# Antibody Fv against mutator protein: interface notes, variant by variant

The target is the mutator protein, a 7,8-dihydro-8-oxoguanine-triphosphatase.

Target (its residues carry no prefix below): MTVRTPDPNPGWLSEGDLYEARSRLPMIYVEAVPVRLDPLGYVNEVGLLLQADDDASMIRSLVSGRVLYRETIRAALMRHIEKDLGPLALPQLPLSPVPFTVAEYFPAPSQTGFTDERQHAVSLAYVIPVTGECSPRQDALELTWMTPQEVLSPLVQAEFDGGRGELVKQALAFAGFNPA

Starting antibody, heavy chain (H:) then light chain (L:), each numbered sequentially: VH: EVQLQESGPSLVKPSQTLSLTCSVTGDSVTHSIQSWIRKFPGNKLEYMGYIRISGRTSYHPSLKSRISITRDTSKNQYYLQLNSVTTEDTATYYCARFTQGYWGQGTSVTVSS VL: DIVLTQSPATLSVTPGDSVSLSCRASQSVGEFLHWYQQKSHESPRLLIKYATTLASGIPSRFSGSGSGTDFTLSINSVETEDFGMYFCQQEESDPLTFGGGTKLEIK

The structures here are computed models, and whether each change helps or hurts binding is likewise a computer prediction that no measurement has confirmed.

## 1. L:Y50W + L:L96M

The starting antibody is the first incumbent. In it, L:Y50 in CDR-L2 lies against Q149, E150 and S153, while L:L96 in CDR-L3 only grazes L155. The variant makes both side chains larger or longer.

The predicted entry for L:Y50W + L:L96M lists its effect on binding as strongly unfavorable, so the incumbent stays. The model finds no placement of this variant reliable enough to read contacts from. Tryptophan's extra bulk may be hard to fit where tyrosine sat, but the two replacements can't be separated.

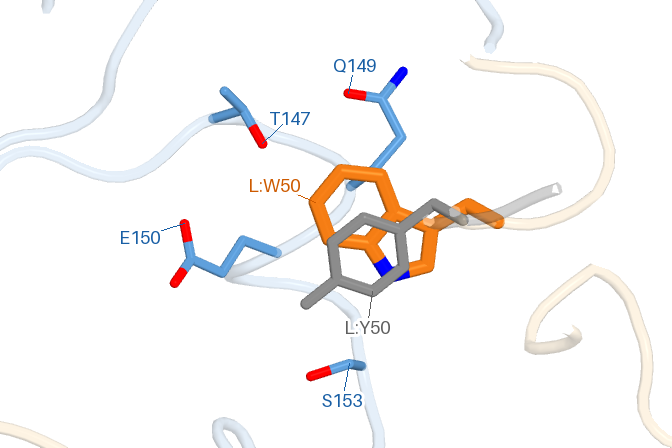
Close-up of L:Y50W, with the old side chain in gray, the new one in orange and target residues T147, Q149, E150 and S153 in blue. Throughout, dashed lines are the polar contacts of just the one model drawn; the text follows the consensus of the predictions, so the two can differ.

## 2. H:I53E

H:I53 sits in CDR-H2. Its backbone pairs with the backbone of M58 through a hydrogen bond, and its side chain packs against M58, I59 and E159. This variant swaps that greasy side chain for an acid.

Mutant: H:I53E; predicted classification: affinity-reducing, by a large margin. The incumbent is kept. No trustworthy pose comes out, so there are no new contacts to compare. The likely reason is charge: glutamate would replace a hydrophobic contact and bring a negative group close to the target's own E159.

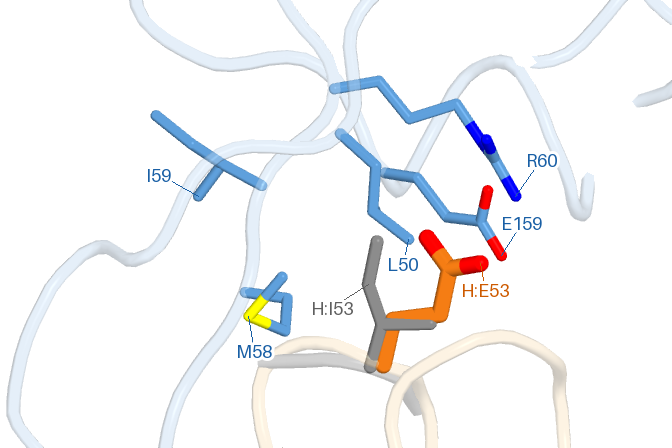
Close-up of H:I53E laid onto the earlier design's pose, with target residues L50, M58, I59, R60 and E159.

## 3. H:I53V + H:S54A

The same isoleucine changes again, this time to a slightly smaller hydrophobic residue. Its CDR-H2 neighbor H:S54, which uses its backbone to hydrogen-bond with S57, becomes alanine.

Predicted affinity after H:I53V + H:S54A stands far below that of the incumbent, which remains in place. The modelled complex is again too uncertain to show what replaces the old contacts. Valine fills less space than isoleucine, which may cost some packing. That seems a small change for so large a drop, and the contacts don't explain it.

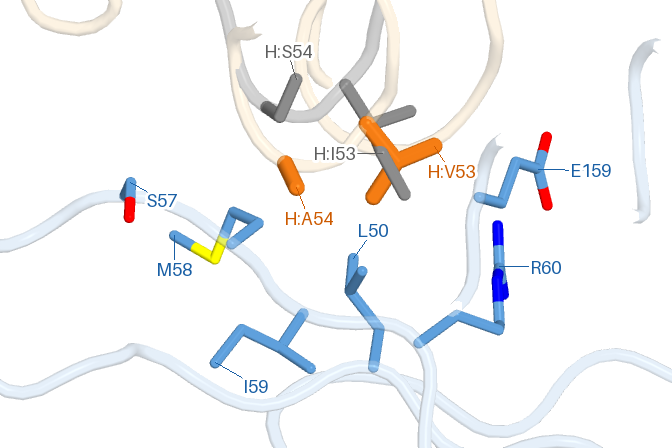
Close-up of H:I53V + H:S54A, with target residues L50, S57, M58, I59, R60 and E159.

## 4. L:Y50H + L:E91D

L:Y50 returns, now as histidine, a smaller and more polar ring. Alongside it, L:E91 in CDR-L3 becomes aspartate. The glutamate hydrogen-bonds to S153 and packs on L155; aspartate keeps the charge on a shorter side chain.

L:Y50H + L:E91D is expected to weaken binding severely, and the incumbent carries on unchanged. The model can't settle on a dependable interface for the pair. Lost size and reach at the two positions is a plausible cause, though either replacement could be responsible.

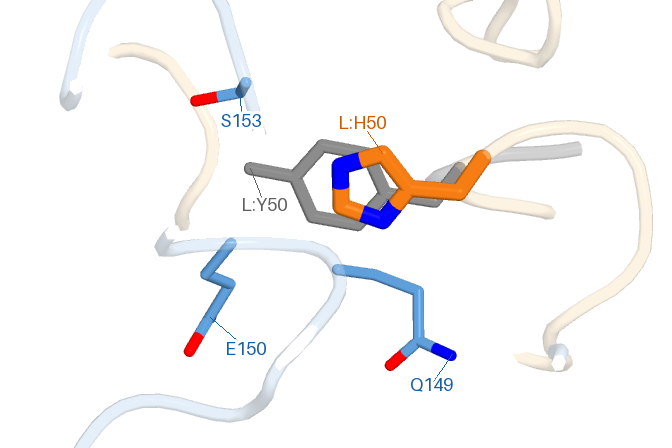
Close-up of L:Y50H, with target residues Q149, E150 and S153.

## 5. H:I53P + L:E91Q

Here H:I53, with its backbone pairing to M58 and its packing on M58, I59 and E159, becomes proline. L:E91, the partner of S153 and L155, becomes glutamine, which is nearly the same size but uncharged.

The predicted entry for H:I53P + L:E91Q lists its effect on binding as unfavorable, and heavily so. The variant is dropped. No contacts can be read with confidence. Proline has a rigid ring and no backbone N–H, so it may disturb the pairing with M58, but the glutamine can't be cleared of blame.

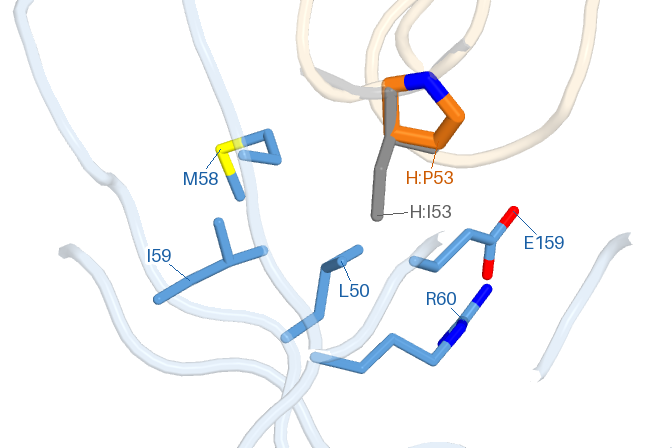
Close-up of H:I53P laid onto the earlier design's pose, with target residues L50, M58, I59, R60 and E159.

## 6. L:T52D + L:E91S

L:T52, in CDR-L2, has no lasting contact with the target, and it becomes aspartate. L:E91, which holds S153 and touches L155, becomes serine, which is short and neutral.

Mutant: L:T52D + L:E91S; predicted classification: affinity-reducing, with a large effect. The incumbent stands. The pose is once more unreliable. Serine is probably too short to do glutamate's job, although the added negative charge at L:52 might also contribute.

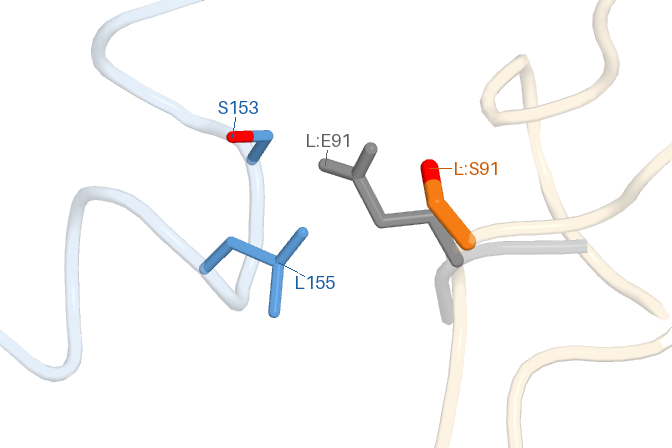
Close-up of L:E91S, with target residues S153 and L155.

## 7. L:F32N

L:F32 in CDR-L1 packs against L152, S153 and P154. This variant puts a small polar asparagine there and changes nothing else.

Predicted affinity after L:F32N stands below that of the incumbent, so the phenylalanine is retained. In the model, L:N32 merely brushes S153 and P154 and no longer reaches L152. A small polar side chain is likely a poor substitute for an aromatic ring beside leucine and proline.

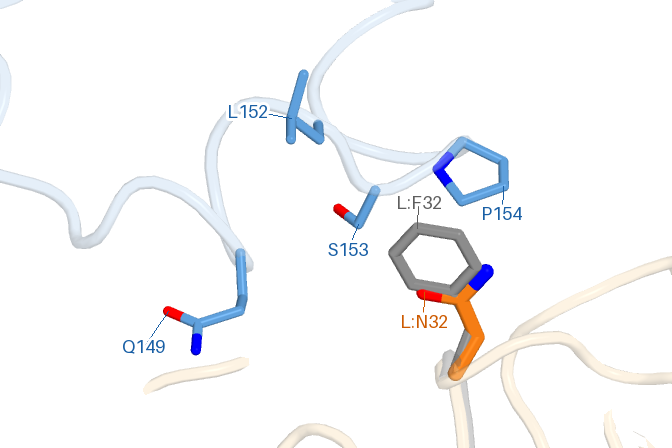
Close-up of L:F32N, with target residues Q149, L152, S153 and P154.

## 8. L:F32L + L:E91R

The same phenylalanine now becomes leucine, still hydrophobic but no longer aromatic. L:E91 becomes arginine, which reverses the charge of the residue bonded to S153.

L:F32L + L:E91R is expected to weaken binding greatly, and it isn't carried forward. The model offers no firm arrangement to inspect. Reversing the charge is a drastic change and could be to blame, but so could the loss of the ring.

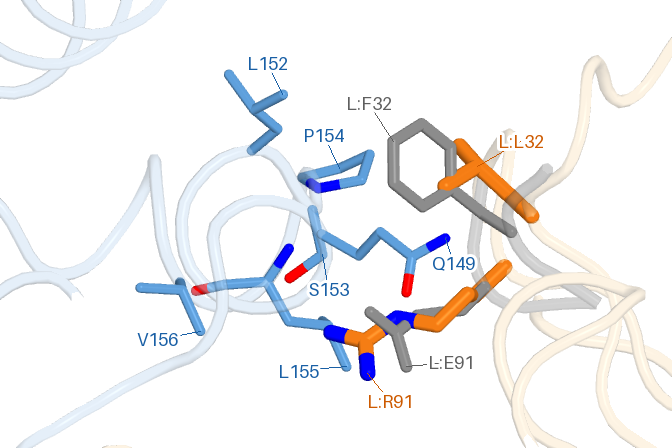
Close-up of L:F32L + L:E91R laid onto the earlier design's pose, with target residues Q149, L152, S153, P154, L155 and V156.

## 9. H:S54W + L:Y50I

H:S54, whose backbone bonds to S57, becomes the largest side chain available. L:Y50, packed on Q149, E150 and S153, becomes isoleucine, losing both its ring and its hydroxyl.

The predicted entry for H:S54W + L:Y50I lists its effect on binding as unfavorable by a wide margin; the incumbent holds. Neither new side chain has a position the model trusts. Tryptophan may simply be too big for a spot that held serine, but this pairing can't prove it.

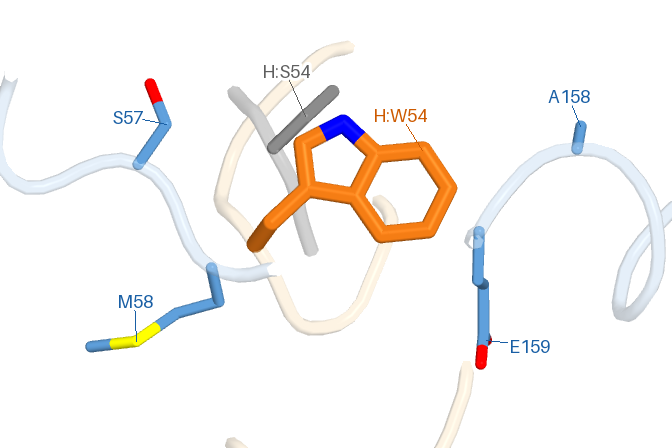
Close-up of H:S54W, with target residues S57, M58, A158 and E159.

## 10. L:F32L

This variant tests the leucine replacement without a partner. The residue at stake is again the ring resting on L152, S153 and P154.

Mutant: L:F32L; predicted classification: affinity-reducing, and the drop is large. The incumbent keeps its phenylalanine. No reliable pose emerges. Since leucine is hydrophobic too, greasiness alone appears insufficient, and the aromatic ring may matter. Why leucine fares worse than asparagine isn't clear from the contacts.

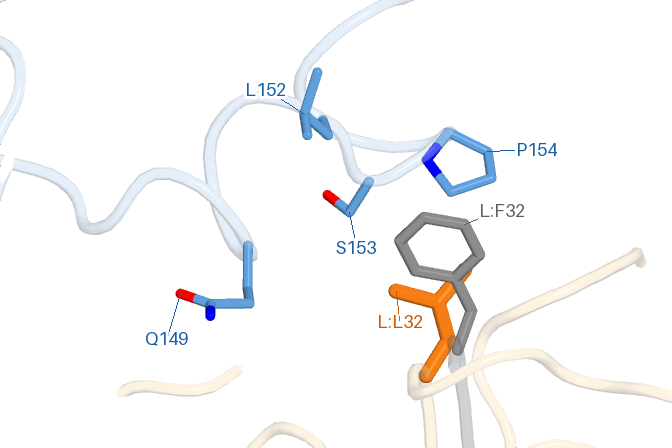
Close-up of L:F32L, with target residues Q149, L152, S153 and P154.

## 11. H:S54N + L:E31F

H:S54 becomes asparagine, a modestly larger polar residue. L:E31, a CDR-L1 acid with no steady target contact, becomes phenylalanine.

Predicted affinity after H:S54N + L:E31F stands far above that of the incumbent, and this variant takes over that role. H:N54 keeps the backbone bond to S57 and adds a backbone pairing with M58. L:F31 now packs on Q149 and L152. One contact goes: the side-chain hydrogen bond from H:R52 to the backbone of L155. Swapping an idle charge for a ring beside L152 plausibly helps, but the credit can't be divided between the two replacements.

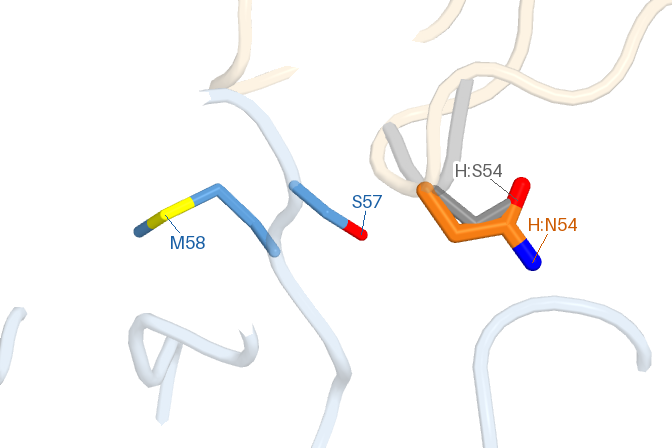
Close-up of H:S54N, with target residues S57 and M58.

## 12. H:I53T + L:F31M

Both replacements fall on residues in contact: H:I53, on M58, I59 and E159, becomes threonine, and the newly placed L:F31, on Q149 and L152, becomes methionine.

H:I53T + L:F31M is expected to weaken binding, so the incumbent stays. H:T53 keeps the backbone pairing with M58 and adds a side-chain hydrogen bond to that residue's backbone, but packs only on E159. L:M31 holds Q149 and L152 and also reaches F177. The lost hydrophobic packing at H:53 is the likelier cost, though the pair leaves this open.

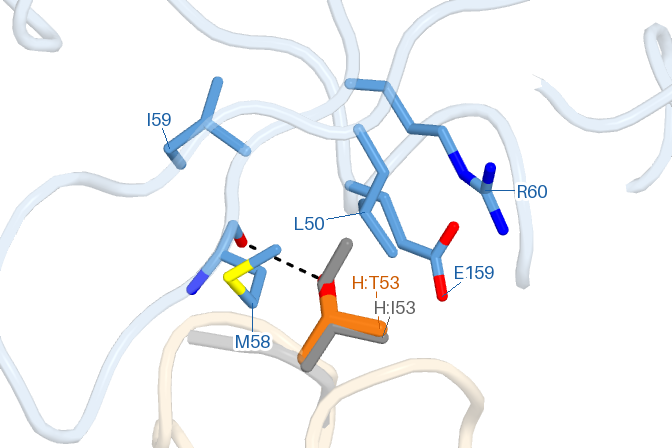
Close-up of H:I53T, with target residues L50, M58, I59, R60 and E159.

## 13. H:R52L + H:T99P

H:R52 in CDR-H2 now only skims L155 and A158, and it becomes leucine. H:T99 in CDR-H3, with no steady contact, becomes proline.

The predicted entry for H:R52L + H:T99P lists its effect on binding as favorable, and the variant becomes the incumbent. H:L52 packs on A158 and E159, while H:P99 just grazes E150. Nearby, H:I33 gains packing on E159, and H:I53 gains packing on R60 plus a backbone hydrogen bond to E159. A hydrophobic side chain probably suits A158 better than a charged one, but the proline's share is unknown.

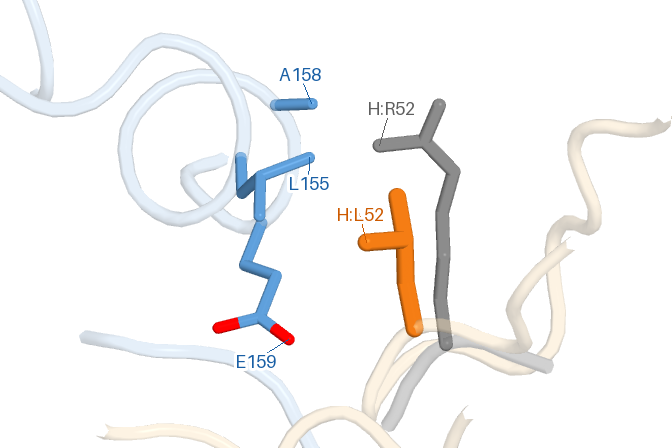
Close-up of H:R52L, with target residues L155, A158 and E159.

## 14. L:F31N + L:F32Y

The two neighboring rings of CDR-L1 change together. L:F31, on Q149 and L152, becomes asparagine; L:F32, on L152, S153 and P154, becomes tyrosine, which keeps the ring and adds a hydroxyl.

Mutant: L:F31N + L:F32Y; predicted classification: affinity-reducing. The incumbent is retained. L:Y32 keeps all its packing and adds hydrogen bonds to the backbones of Q149 and L152, and H:H31 gains packing on M58. L:N31, however, only skims P179. Losing the hydrophobic ring at L:31 seems the better explanation, since L:Y32 loses nothing visible.

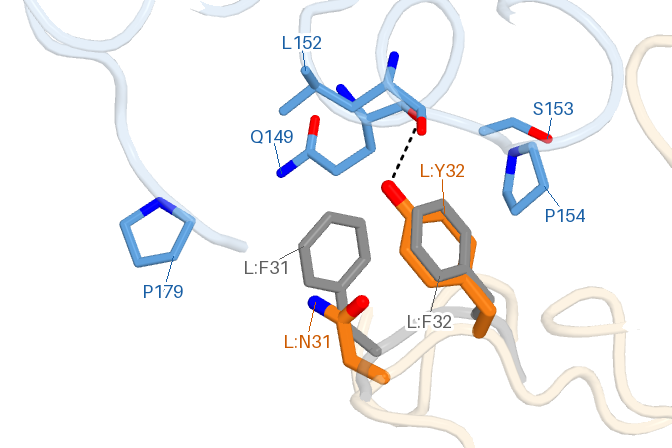
Close-up of L:F31N + L:F32Y, with target residues Q149, L152, S153, P154 and P179.

## 15. H:I33P

H:I33 in CDR-H1 packs on L155 and E159. It becomes proline, with no other replacement.

Predicted affinity after H:I33P stands above that of the incumbent, and the variant is adopted. H:P33 touches the same two residues as before. The differences lie around it: H:H31 gains a backbone hydrogen bond to R60, H:L52 adds packing on L155, and H:P99 now packs on E150. In exchange, H:R71 loses its hydrogen bond to the backbone of A56, and L:E91 its packing on L155. The proline's own contacts don't explain the gain, which may come through these neighbors.

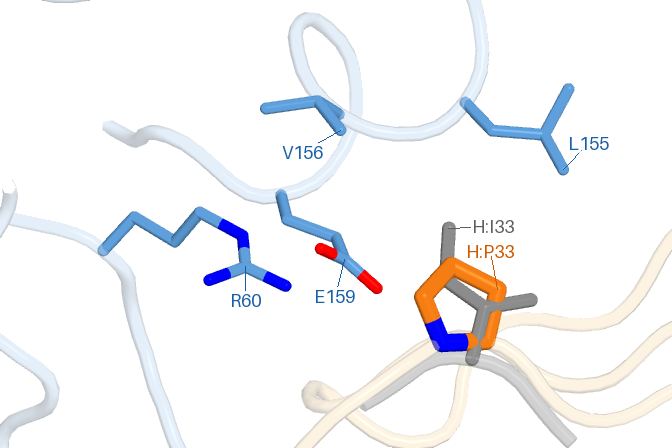
Close-up of H:I33P, with target residues R60, L155, V156 and E159.

## What this target wants from a binder

The best design overall is this last variant, which combines H:I33P, H:R52L, H:S54N, H:T99P and L:E31F and is predicted to bind far better than the start.

Final antibody, heavy chain then light chain: VH: EVQLQESGPSLVKPSQTLSLTCSVTGDSVTHSPQSWIRKFPGNKLEYMGYILINGRTSYHPSLKSRISITRDTSKNQYYLQLNSVTTEDTATYYCARFPQGYWGQGTSVTVSS VL: DIVLTQSPATLSVTPGDSVSLSCRASQSVGFFLHWYQQKSHESPRLLIKYATTLASGIPSRFSGSGSGTDFTLSINSVETEDFGMYFCQQEESDPLTFGGGTKLEIK

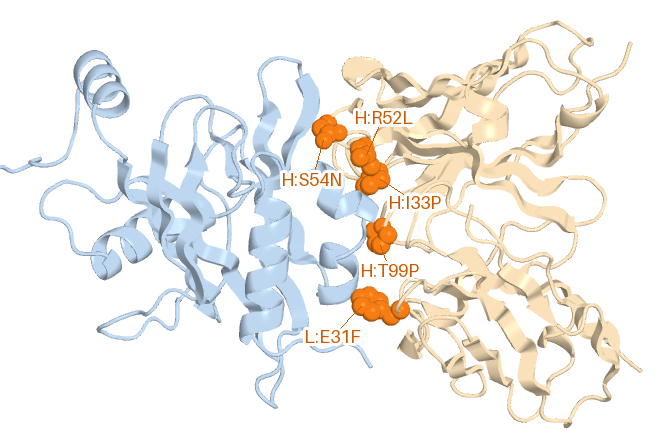
The whole final complex, with the target in pale blue, the binder in pale orange and the side chains that differ from the start as orange spheres.

The predictions favor a hydrophobic CDR-H2 against the strand around M58 and the helix residues A158 and E159. Isoleucine at H:53 is the residue to keep: glutamate fails there alone, and valine, proline and threonine all fare worse in company. Leucine at H:52 and asparagine at H:54 look useful, but each arrived with a partner. Proline at H:33 is favored on its own evidence.

On the light chain, the predictions favor aromatic rings at L:31 and L:32, facing Q149, L152, S153 and P154. At L:32, asparagine and leucine each lower predicted binding alone, while tyrosine remains unresolved. At L:31, phenylalanine has the best support, though always alongside other changes. Keeping tyrosine at L:50 and glutamate at L:91 is the cautious choice, because every variant that replaces either is predicted to be much worse, yet none tests either position alone.

What to avoid, on these predictions, is an acid at H:53 and the loss of the ring at L:32. Contact counting also has limits here: L:F31N + L:F32Y gains hydrogen bonds and is still predicted to bind less well.